Designing a nanobody against a DUF669 domain-containing protein

The target was a DUF669 domain-containing protein with this sequence: MATLNFDANQVEPTNSLEPIPAGKYVAVITDSEMKPTKAGTGQYLQLTFEIIEGEFKGRLLWVRLNLDNPNETAVQIAQAELSAICRAAGVMIAKDSQELHSLPMMINVRLKRRIDTGEMHNEIRGYSATAPAPASNPAQASTAPWKR

The starting nanobody had this sequence: QVQLVESGGGLVQAGDSLRLSCAASGRTSSIKALGWFRQALGKEREFVAVILWNSDIAYYTDSVKGRFTISRDNAKNTVYLQMNSLKPEDTAVYYCARAPSFSYRRYKRLGSYDYWGQGTQVTVSS

Predicted structure:
């Protein structure tokens, strides 16, 4: 329980639901769930991505992969996208979608206009590994600036 | 199922450096992140730093940024906290903790960590 002395008319709301700019972001998968299609003839895997670095840390993006669908082409597209996600996460054999959780990767985010509403939304268009950070000889190459 | 053992604490003077170690054993494949928390006498346990297990991505509480560095050595299942420019305010028991998952919105919460070490005392005198 908390008492609020807050006048919403005095404060602009955050537009956390507005699209983020197109670009590349470091993200993790925080949730995954198989869901039935609207037609009831298949299932898709929904992945929740959370941005973890930069100005838009904490923003969520979603991907839906039609892994169980009567349209064979839709399944092949979903499997190719899942393969890219697995490679970006470094998990080449995944028995459970939870194995993909909490693993940093780079996602390529676009703006796309919804046909039905005309509103802009974000779409993930690509996945890659985060750049490895090791200097070849970190102990030699930058001797102890943090010790000075 | 995961055991965490801290070491490297001690008594130092203000301005000194100290390196803490956290050795993990048991089901280390279940580790997504390891963090450091500290608890000063009479205070609540507070977040210090966390590193993701499969990368060098790390986060720090504001009061230690630029002075403390968290790092990992996965071959030894060990995480380090290099503490430079120590201040008397850094005096606390330091605890290592395992997170079974990572989220940017939840990494500072005590409840995000399910296995804890016994702690190691760090005392910084003026």
């Amino acid at each position: 329980m908390a008492t609020l002395n807050f006048d919403a008319n005095q404060v602009e709301p955050t537009n956390s639901l507005e699209p983020i700019p197109a670009g590349k972001y470091v993200a993790v998968i925080t949730d995954s769930e198989m869901k039935p299609t609207k037609a009831g003839t298949g299932q898709y895997l929904q992945l929740t991505f959370e941005i973890i670095e930069g100005e838009f840390k904490g923003r969520l993006l979603w991907v839906r992969l039609n892994l169980d669908n009567p349209n064979e082409t839709a399944v092949q597209i979903a499997q190719a996208e899942l393969s890219a996600i697995c490679r970006a996460a470094g998990v080449m054999i995944a028995k459970d979608s939870q194995e993909l959780h909490s693993l940093p990767m780079m996602i390529n985010v676009r703006l796309k206009r919804r046909i039905d509403t005309g509103e802009m939304h974000n779409e993930i268009r690509g996945y890659s590994a985060t750049a490895p950070a090791p200097a070849s000889n970190p102990a030699q190459a930058s001797t102890a600036p943090w010790k000075r | 199922q995961v055991q965490l053992v801290e070491s490297g604490g001690g008594l130092v003077q203000a301005g000194d450096s100290l390196r803490l170690s956290c050795a993990a054993s048991g089901r280390t494949s279940s580790i997504k992140a390891l963090g450091w928390f500290r608890q000063a006498l009479g205070k609540e346990r507070e977040f210090v730093a966390v590193i993701l297990w499969n990368s060098d991505i790390a986060y720090y509480t504001d009061s230690v940024k630029g002075r403390f560095t968290i790092s990992r050595d996965n071959a030894k299942n060990t995480v380090y906290l290099q503490m430079n420019s120590l201040k008397p305010e850094d005096t606390a028991v330091y605890y290592c903790a395992r997170a079974p998952s990572f989220s940017y919105r939840r990494y500072k919460r005590l409840g995000s960590y399910d296995y804890w070490g016994q702690g190691t005392q760090v005392t910084v005198s003026s």

All structures and effects on binding were computed rather than measured.

The first candidate carried Tyr104→Ala in the binder's CDR3, and the predicted binding call was a loss. Alanine kept the backbone hydrogen bond to target Glu50 and still touched target Ile52 and Lys57, but the binder shifted. A methyl group probably covered that surface less well than a ring.

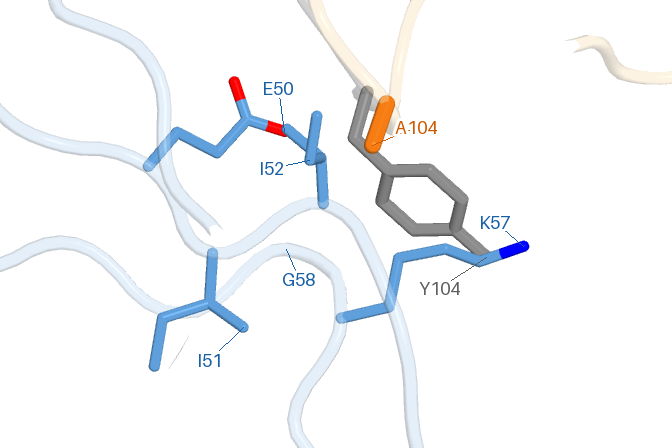
Tyr104→Ala is shown with the old side chain in gray, the new one in orange, and target residues including Glu50, Ile52 and Lys57 in blue. Each close-up shows one of several predicted models, with close polar atoms joined by dashes; the text follows the consensus of the predictions, so the two can differ.

The computed effect of Arg105→Phe, also in CDR3, was a large drop in target engagement. Arginine had hydrogen-bonded to the backbone of target Gly58 and, through its own backbone, to target Glu50. With phenylalanine the binder could not be placed reliably, perhaps because this site needed a hydrogen-bond donor.

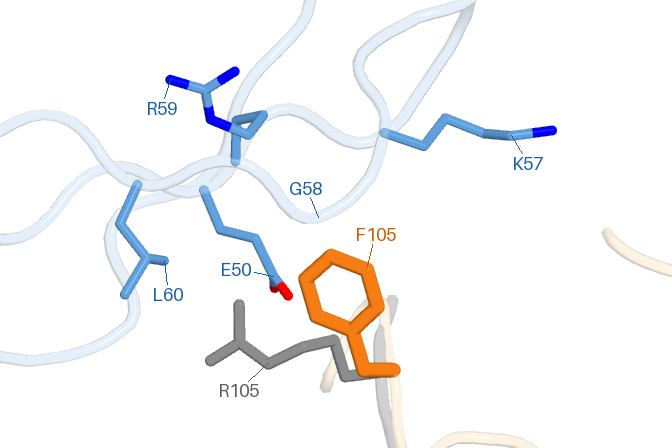
Arg105→Phe is overlaid on the earlier pose, near target Glu50, Gly58 and Leu60.

With Asp56→Asn in CDR2 and Ser103→Lys in CDR3, the binder was predicted to fall far short of the working design, still the starting sequence. Asp56 had only grazed target Ala133, whereas Ser103 had hydrogen-bonded to target Glu50. No dependable complex emerged. Lysine may have been too long despite its complementary charge, but neither change was tested alone.

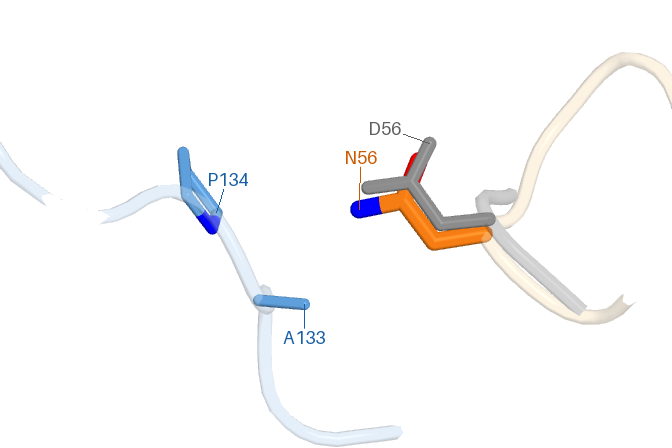
Asp56→Asn is overlaid on the earlier pose, near target Ala133 and Pro134.

Next came Leu52→Lys in CDR2 with Arg105→Phe, and the prediction was much weaker binding. Leu52 had rested against target Pro104, a nonpolar partner unlikely to suit a charge. The binder's position became uncertain, but phenylalanine alone had already caused that, so lysine's share was unknown.

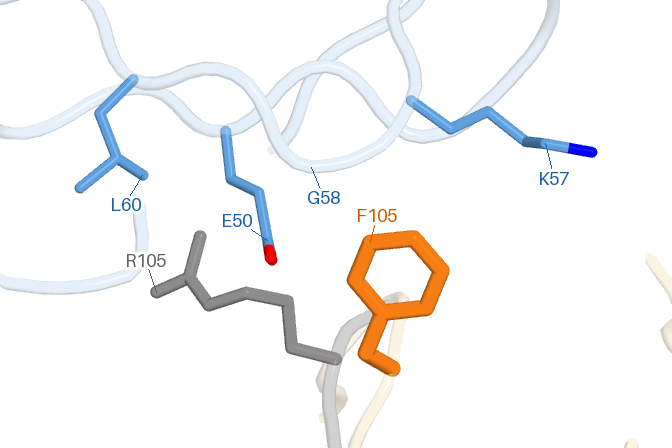
Arg105→Phe is superimposed on the earlier pose, beside target Glu50, Lys57, Gly58 and Leu60.

For Lys32→Gly in CDR1, the predicted call was a gain. Lysine had hydrogen-bonded to the backbone of target His101 and lain against target Ser102, which glycine scarcely reached. The binder resettled: its Ser55 met target Pro104 and its Ser101 hydrogen-bonded to target His101, while its Tyr104 left target Ile52. Removing the long side chain apparently allowed a better overall fit. This candidate became the working design.

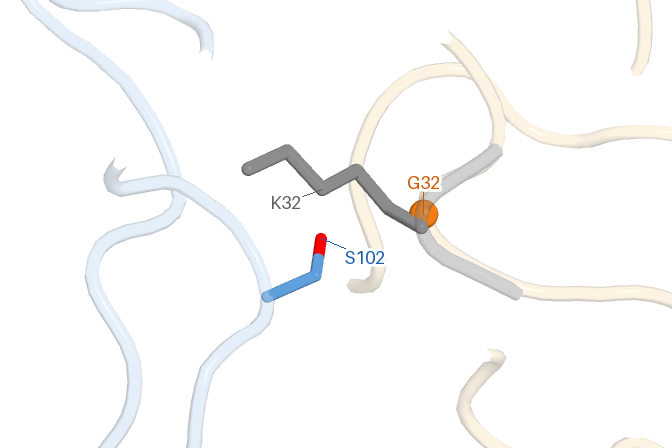
Lys32→Gly is shown beside target Ser102, with the old binder laid onto the new pose.

The modelled effect of Asp56→Glu with Tyr104→Asn was sharply reduced engagement. Asp56 had barely reached target Ala133, while Tyr104 had lain against target Glu12, Lys57 and Gly58. No reliable arrangement was found. Losing the ring seemed the likelier cause, though the pairing left that open.

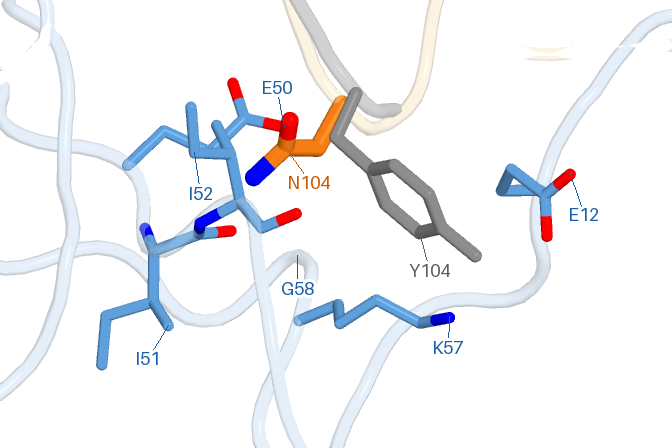
Tyr104→Asn is overlaid on the earlier pose, near target Glu12, Glu50, Lys57 and Gly58.

With Gly32→His in place, the binder was expected to underperform the working design by a wide margin. Histidine touched target His101 and Ser102 and restored the bond that lysine had made to the target backbone. However, the binder moved, and its Ser101 lost the hydrogen bond to target His101. Both larger residues at position 32 thus seemed to make local contacts at the expense of CDR3.

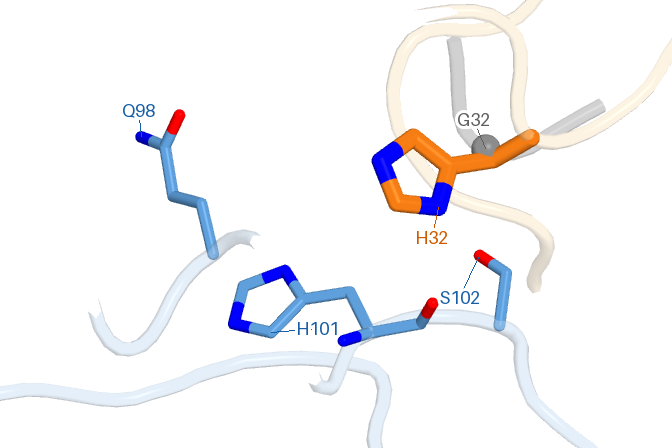
Gly32→His is shown with target Gln98, His101 and Ser102.

Ser103→Thr was examined next and was predicted to weaken binding greatly. Serine had hydrogen-bonded to target Glu50. Threonine also offered a hydroxyl, yet gave no trustworthy placement, which suggested little room for its extra methyl group.

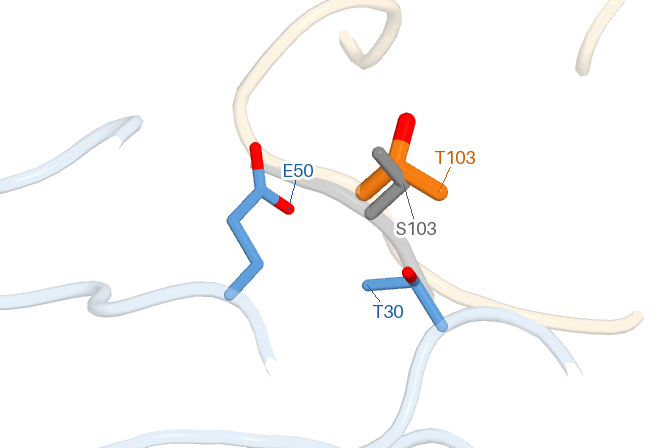
Ser103→Thr is shown with target Thr30 and Glu50.

The predicted call for Ser101→His with Tyr104→Phe, both in CDR3, was a large loss. The pair replaced the serine that bonded to target His101 with a bulky ring and removed the hydroxyl from the tyrosine lying against target Glu12, Lys57 and Gly58. The resulting complex was too uncertain to show which mattered.

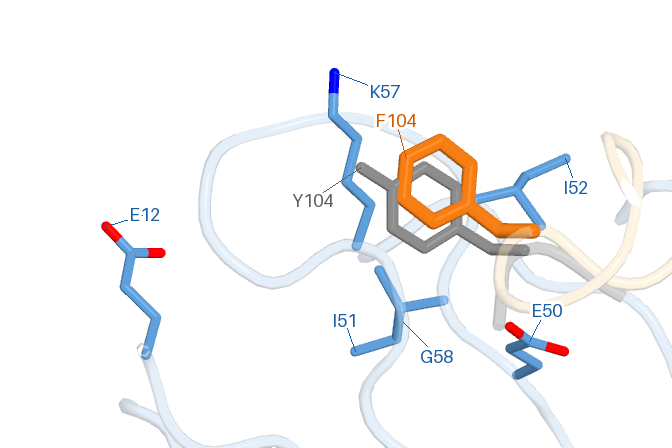
Tyr104→Phe is shown near target Glu12, Glu50, Lys57 and Gly58.

The computed effect of Ser101→Asn with Tyr104→Phe was reduced engagement. Asparagine kept the hydrogen bond to target His101, and phenylalanine kept tyrosine's partners and added target Ile52 as the binder shifted. These contacts did not explain the loss. Comparison with the preceding candidate did suggest that binder position 101 tolerated asparagine better than histidine.

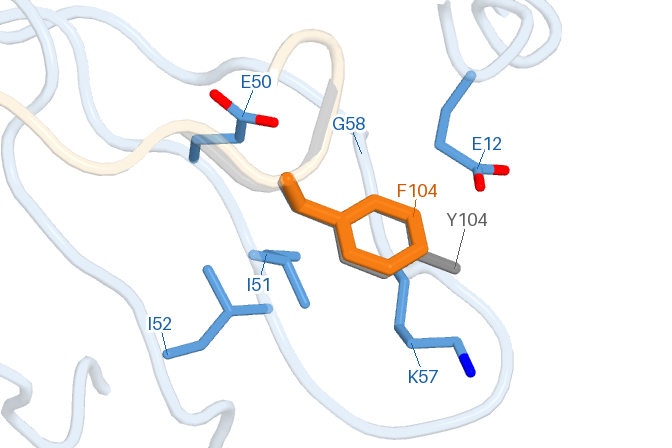
Tyr104→Phe is shown among target Glu12, Ile52, Lys57 and Gly58.

With Ile57→Tyr in CDR2 and Arg105→Asn in CDR3, the binder was predicted to outbind the working design. Isoleucine had touched target Ile52 and Pro104. In an adjusted pose, tyrosine kept these, reached target Val26, Ala133 and Pro134, and hydrogen-bonded to target Glu53, making use of both a broad ring and a polar tip.

Asparagine gave up arginine's contact with target Leu60 but kept the backbone bond to target Glu50, and its short amide added hydrogen bonds to that glutamate and to the backbone of target Gly58. Either change could have driven the gain, and both entered the working design alongside Gly32.

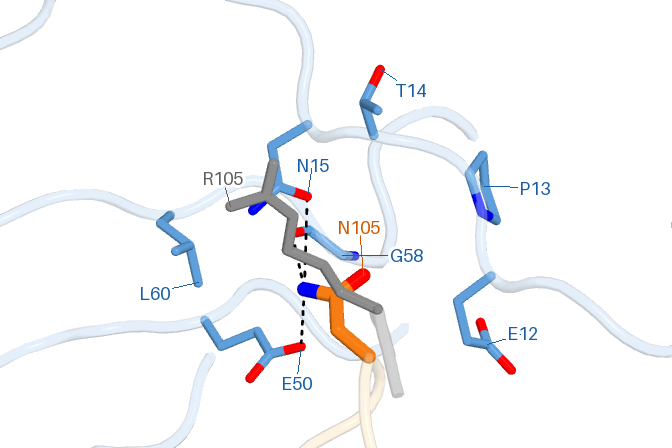
Arg105→Asn is shown near target Glu50, Gly58 and Leu60.

Tyr104→Leu followed, with a prediction of weaker binding. Leucine still met target Glu50 and Lys57 but not Gly58. Binder Ser103 gained a contact with target Thr30, while binder Phe102 lost target Ile52 and binder Asn105 no longer packed against target Gly58. The tyrosine may therefore have helped position its neighbours.

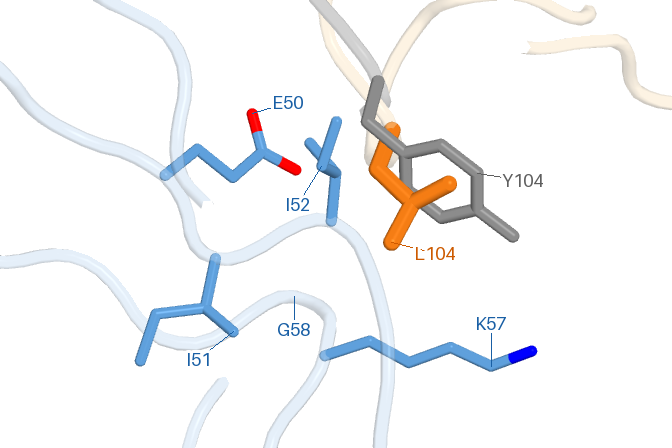
Tyr104→Leu is shown near target Glu50, Ile52, Lys57 and Gly58.

For Tyr57→Met, the predicted binding call was a loss. The binder moved, and methionine touched only target Ile52 and Glu53, without the hydrogen bond. A flexible, nonpolar chain apparently could not replace tyrosine's breadth and hydroxyl.

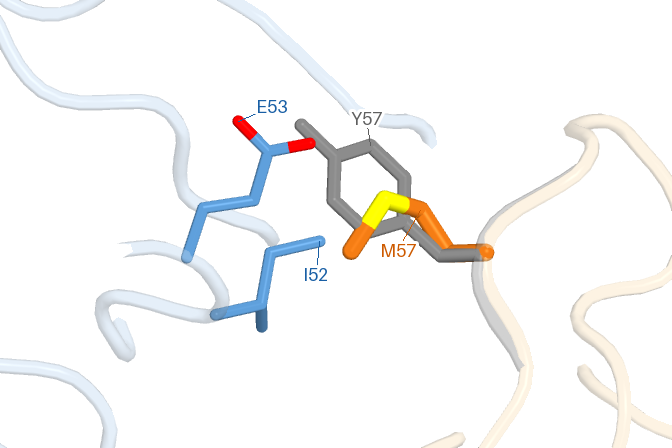
Tyr57→Met is shown beside target Ile52 and Glu53, with the old binder laid onto the new pose.

The modelled effect of Tyr104→Asn alone was a steep fall in engagement. Asparagine kept tyrosine's partners, touched target Ile52 and added hydrogen bonds to target Glu50 and the backbone of target Ile51. Binder Arg109 also reached target Gln10. However, binder Asn105 lost its packing against target Glu50 and Gly58. The contacts did not account for so large a loss, though the new polar bonds may have poorly repaid the cost of shedding water.

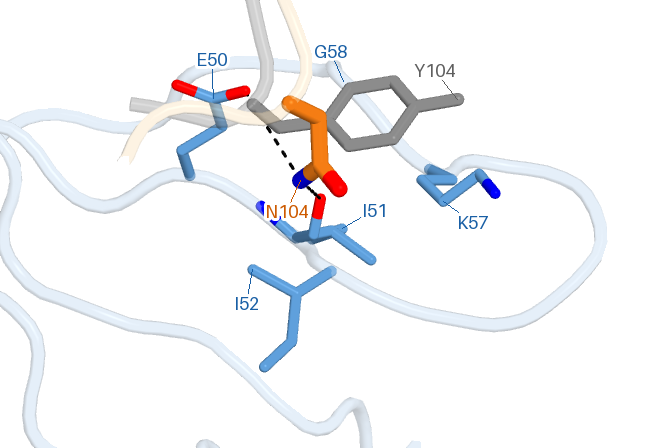
Tyr104→Asn is shown with target Glu50, Ile51, Ile52, Lys57 and Gly58.

With Tyr104→Leu and Asn105→Glu, the binder was expected to trail far behind the working design. Glutamate lost asparagine's hydrogen bonds and only brushed target Glu50. The binder shifted, its Ser103 and Arg106 meeting target Thr30 and its Phe102 leaving target Ile52, which leucine now touched. Since leucine alone had cost less, glutamate probably added to the damage, plausibly through repulsion from target Glu50.

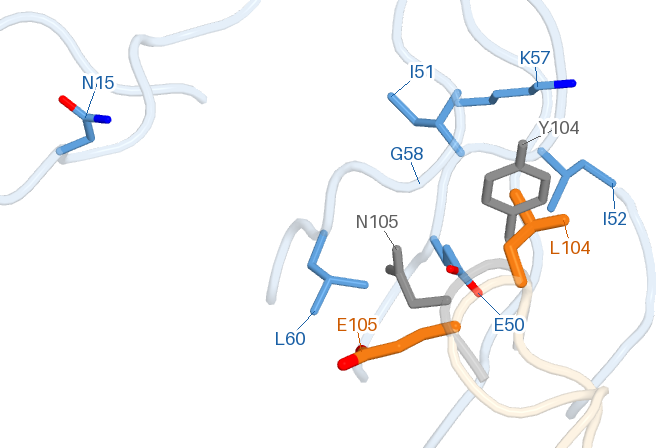
Tyr104→Leu and Asn105→Glu are shown near target Glu50, Ile52, Lys57 and Gly58.

Another candidate combined Tyr57→His with Phe102→Ile in CDR3, and the prediction was far weaker binding. Tyr57 had spanned the patch around target Ile52, Glu53 and Pro104, while Phe102 had also leaned on target Ile52. The binder found no convincing position. Smaller side chains may have left this surface poorly covered, but their effects could not be separated.

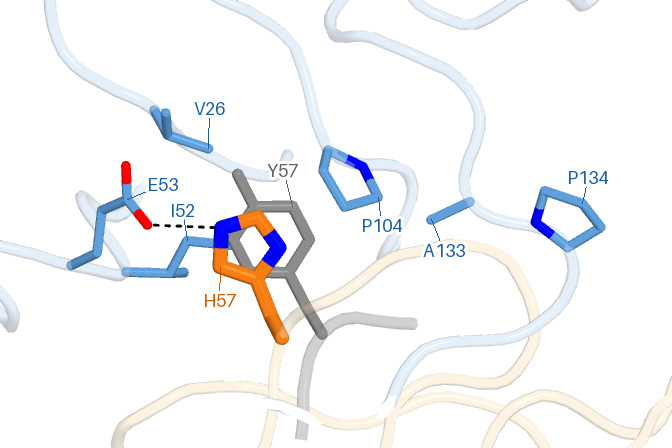
Tyr57→His is shown with target Val26, Ile52, Glu53, Pro104, Ala133 and Pro134.

The predicted call for Ser55→Val with Asp56→Arg, both in CDR2, was a large loss. Valine touched target Pro104 as serine had, while arginine replaced a marginal contact with target Ala133 with no lasting one. The binder shifted, and its Ser101 lost a hydrogen bond to target Gln98. The local contacts explained little, so the cost may have been indirect.

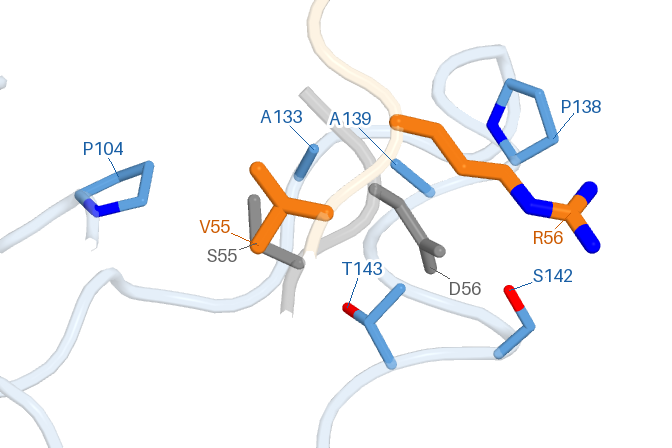
Ser55→Val and Asp56→Arg are shown near target Pro104, Ala133 and Pro138.

The computed effect of Tyr104→Lys was greatly reduced engagement. Tyrosine had lain against target Glu50, Lys57 and Gly58, and with lysine no reliable complex was obtained. Losing the ring while bringing a positive charge near target Lys57 was a plausible cause.

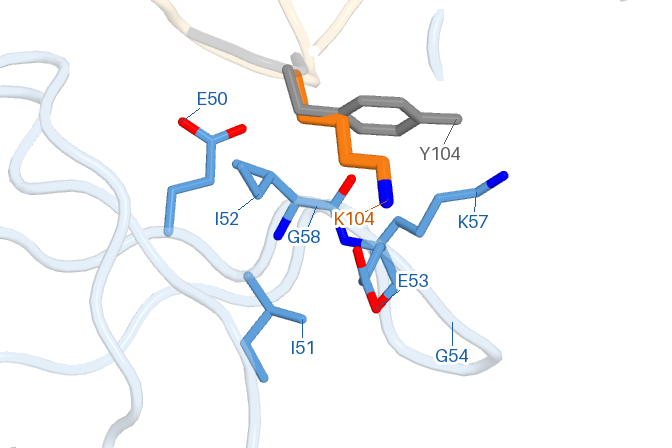
Tyr104→Lys is overlaid on the earlier pose, near target Glu50, Lys57 and Gly58.

The best design overall carried Lys32→Gly, Ile57→Tyr and Arg105→Asn, and was predicted to bind far better than the starting nanobody.

Its sequence was: QVQLVESGGGLVQAGDSLRLSCAASGRTSSIGALGWFRQALGKEREFVAVILWNSDYAYYTDSVKGRFTISRDNAKNTVYLQMNSLKPEDTAVYYCARAPSFSYNRYKRLGSYDYWGQGTQVTVSS

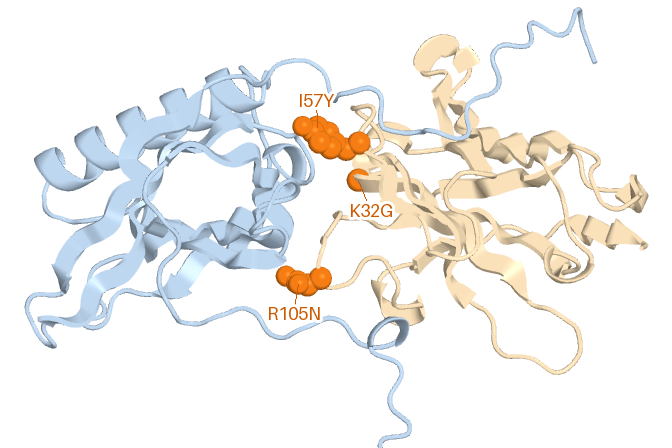
The whole final complex is shown with the target in pale blue, the binder in pale orange, and side chains that differ from the start as orange spheres.

The predictions favored an interface shared between CDR2 and CDR3. In CDR2, a large aromatic residue with a hydroxyl, Tyr57, covered target Val26, Ile52 and Pro104 and bonded to target Glu53. Binder Leu52, Asn54 and Ser55 supported it around target Leu103 and Pro104, and binder Tyr59 held the backbone of target Ile52.

In CDR3, the predictions favored short, neutral hydrogen-bonding residues: Ser101 facing target Gln98 and His101, and Ser103 and Asn105 facing target Glu50. Between them lay the rings of Phe102, against target Ile52, and Tyr104, against target Lys57 and Gly58. In CDR1, glycine at position 32 seemed to leave room for this fit. The predictions argued against bulk at binder positions 32 and 103, phenylalanine or glutamate at 105, methionine in place of Tyr57, and every tested replacement of Tyr104, especially asparagine and lysine.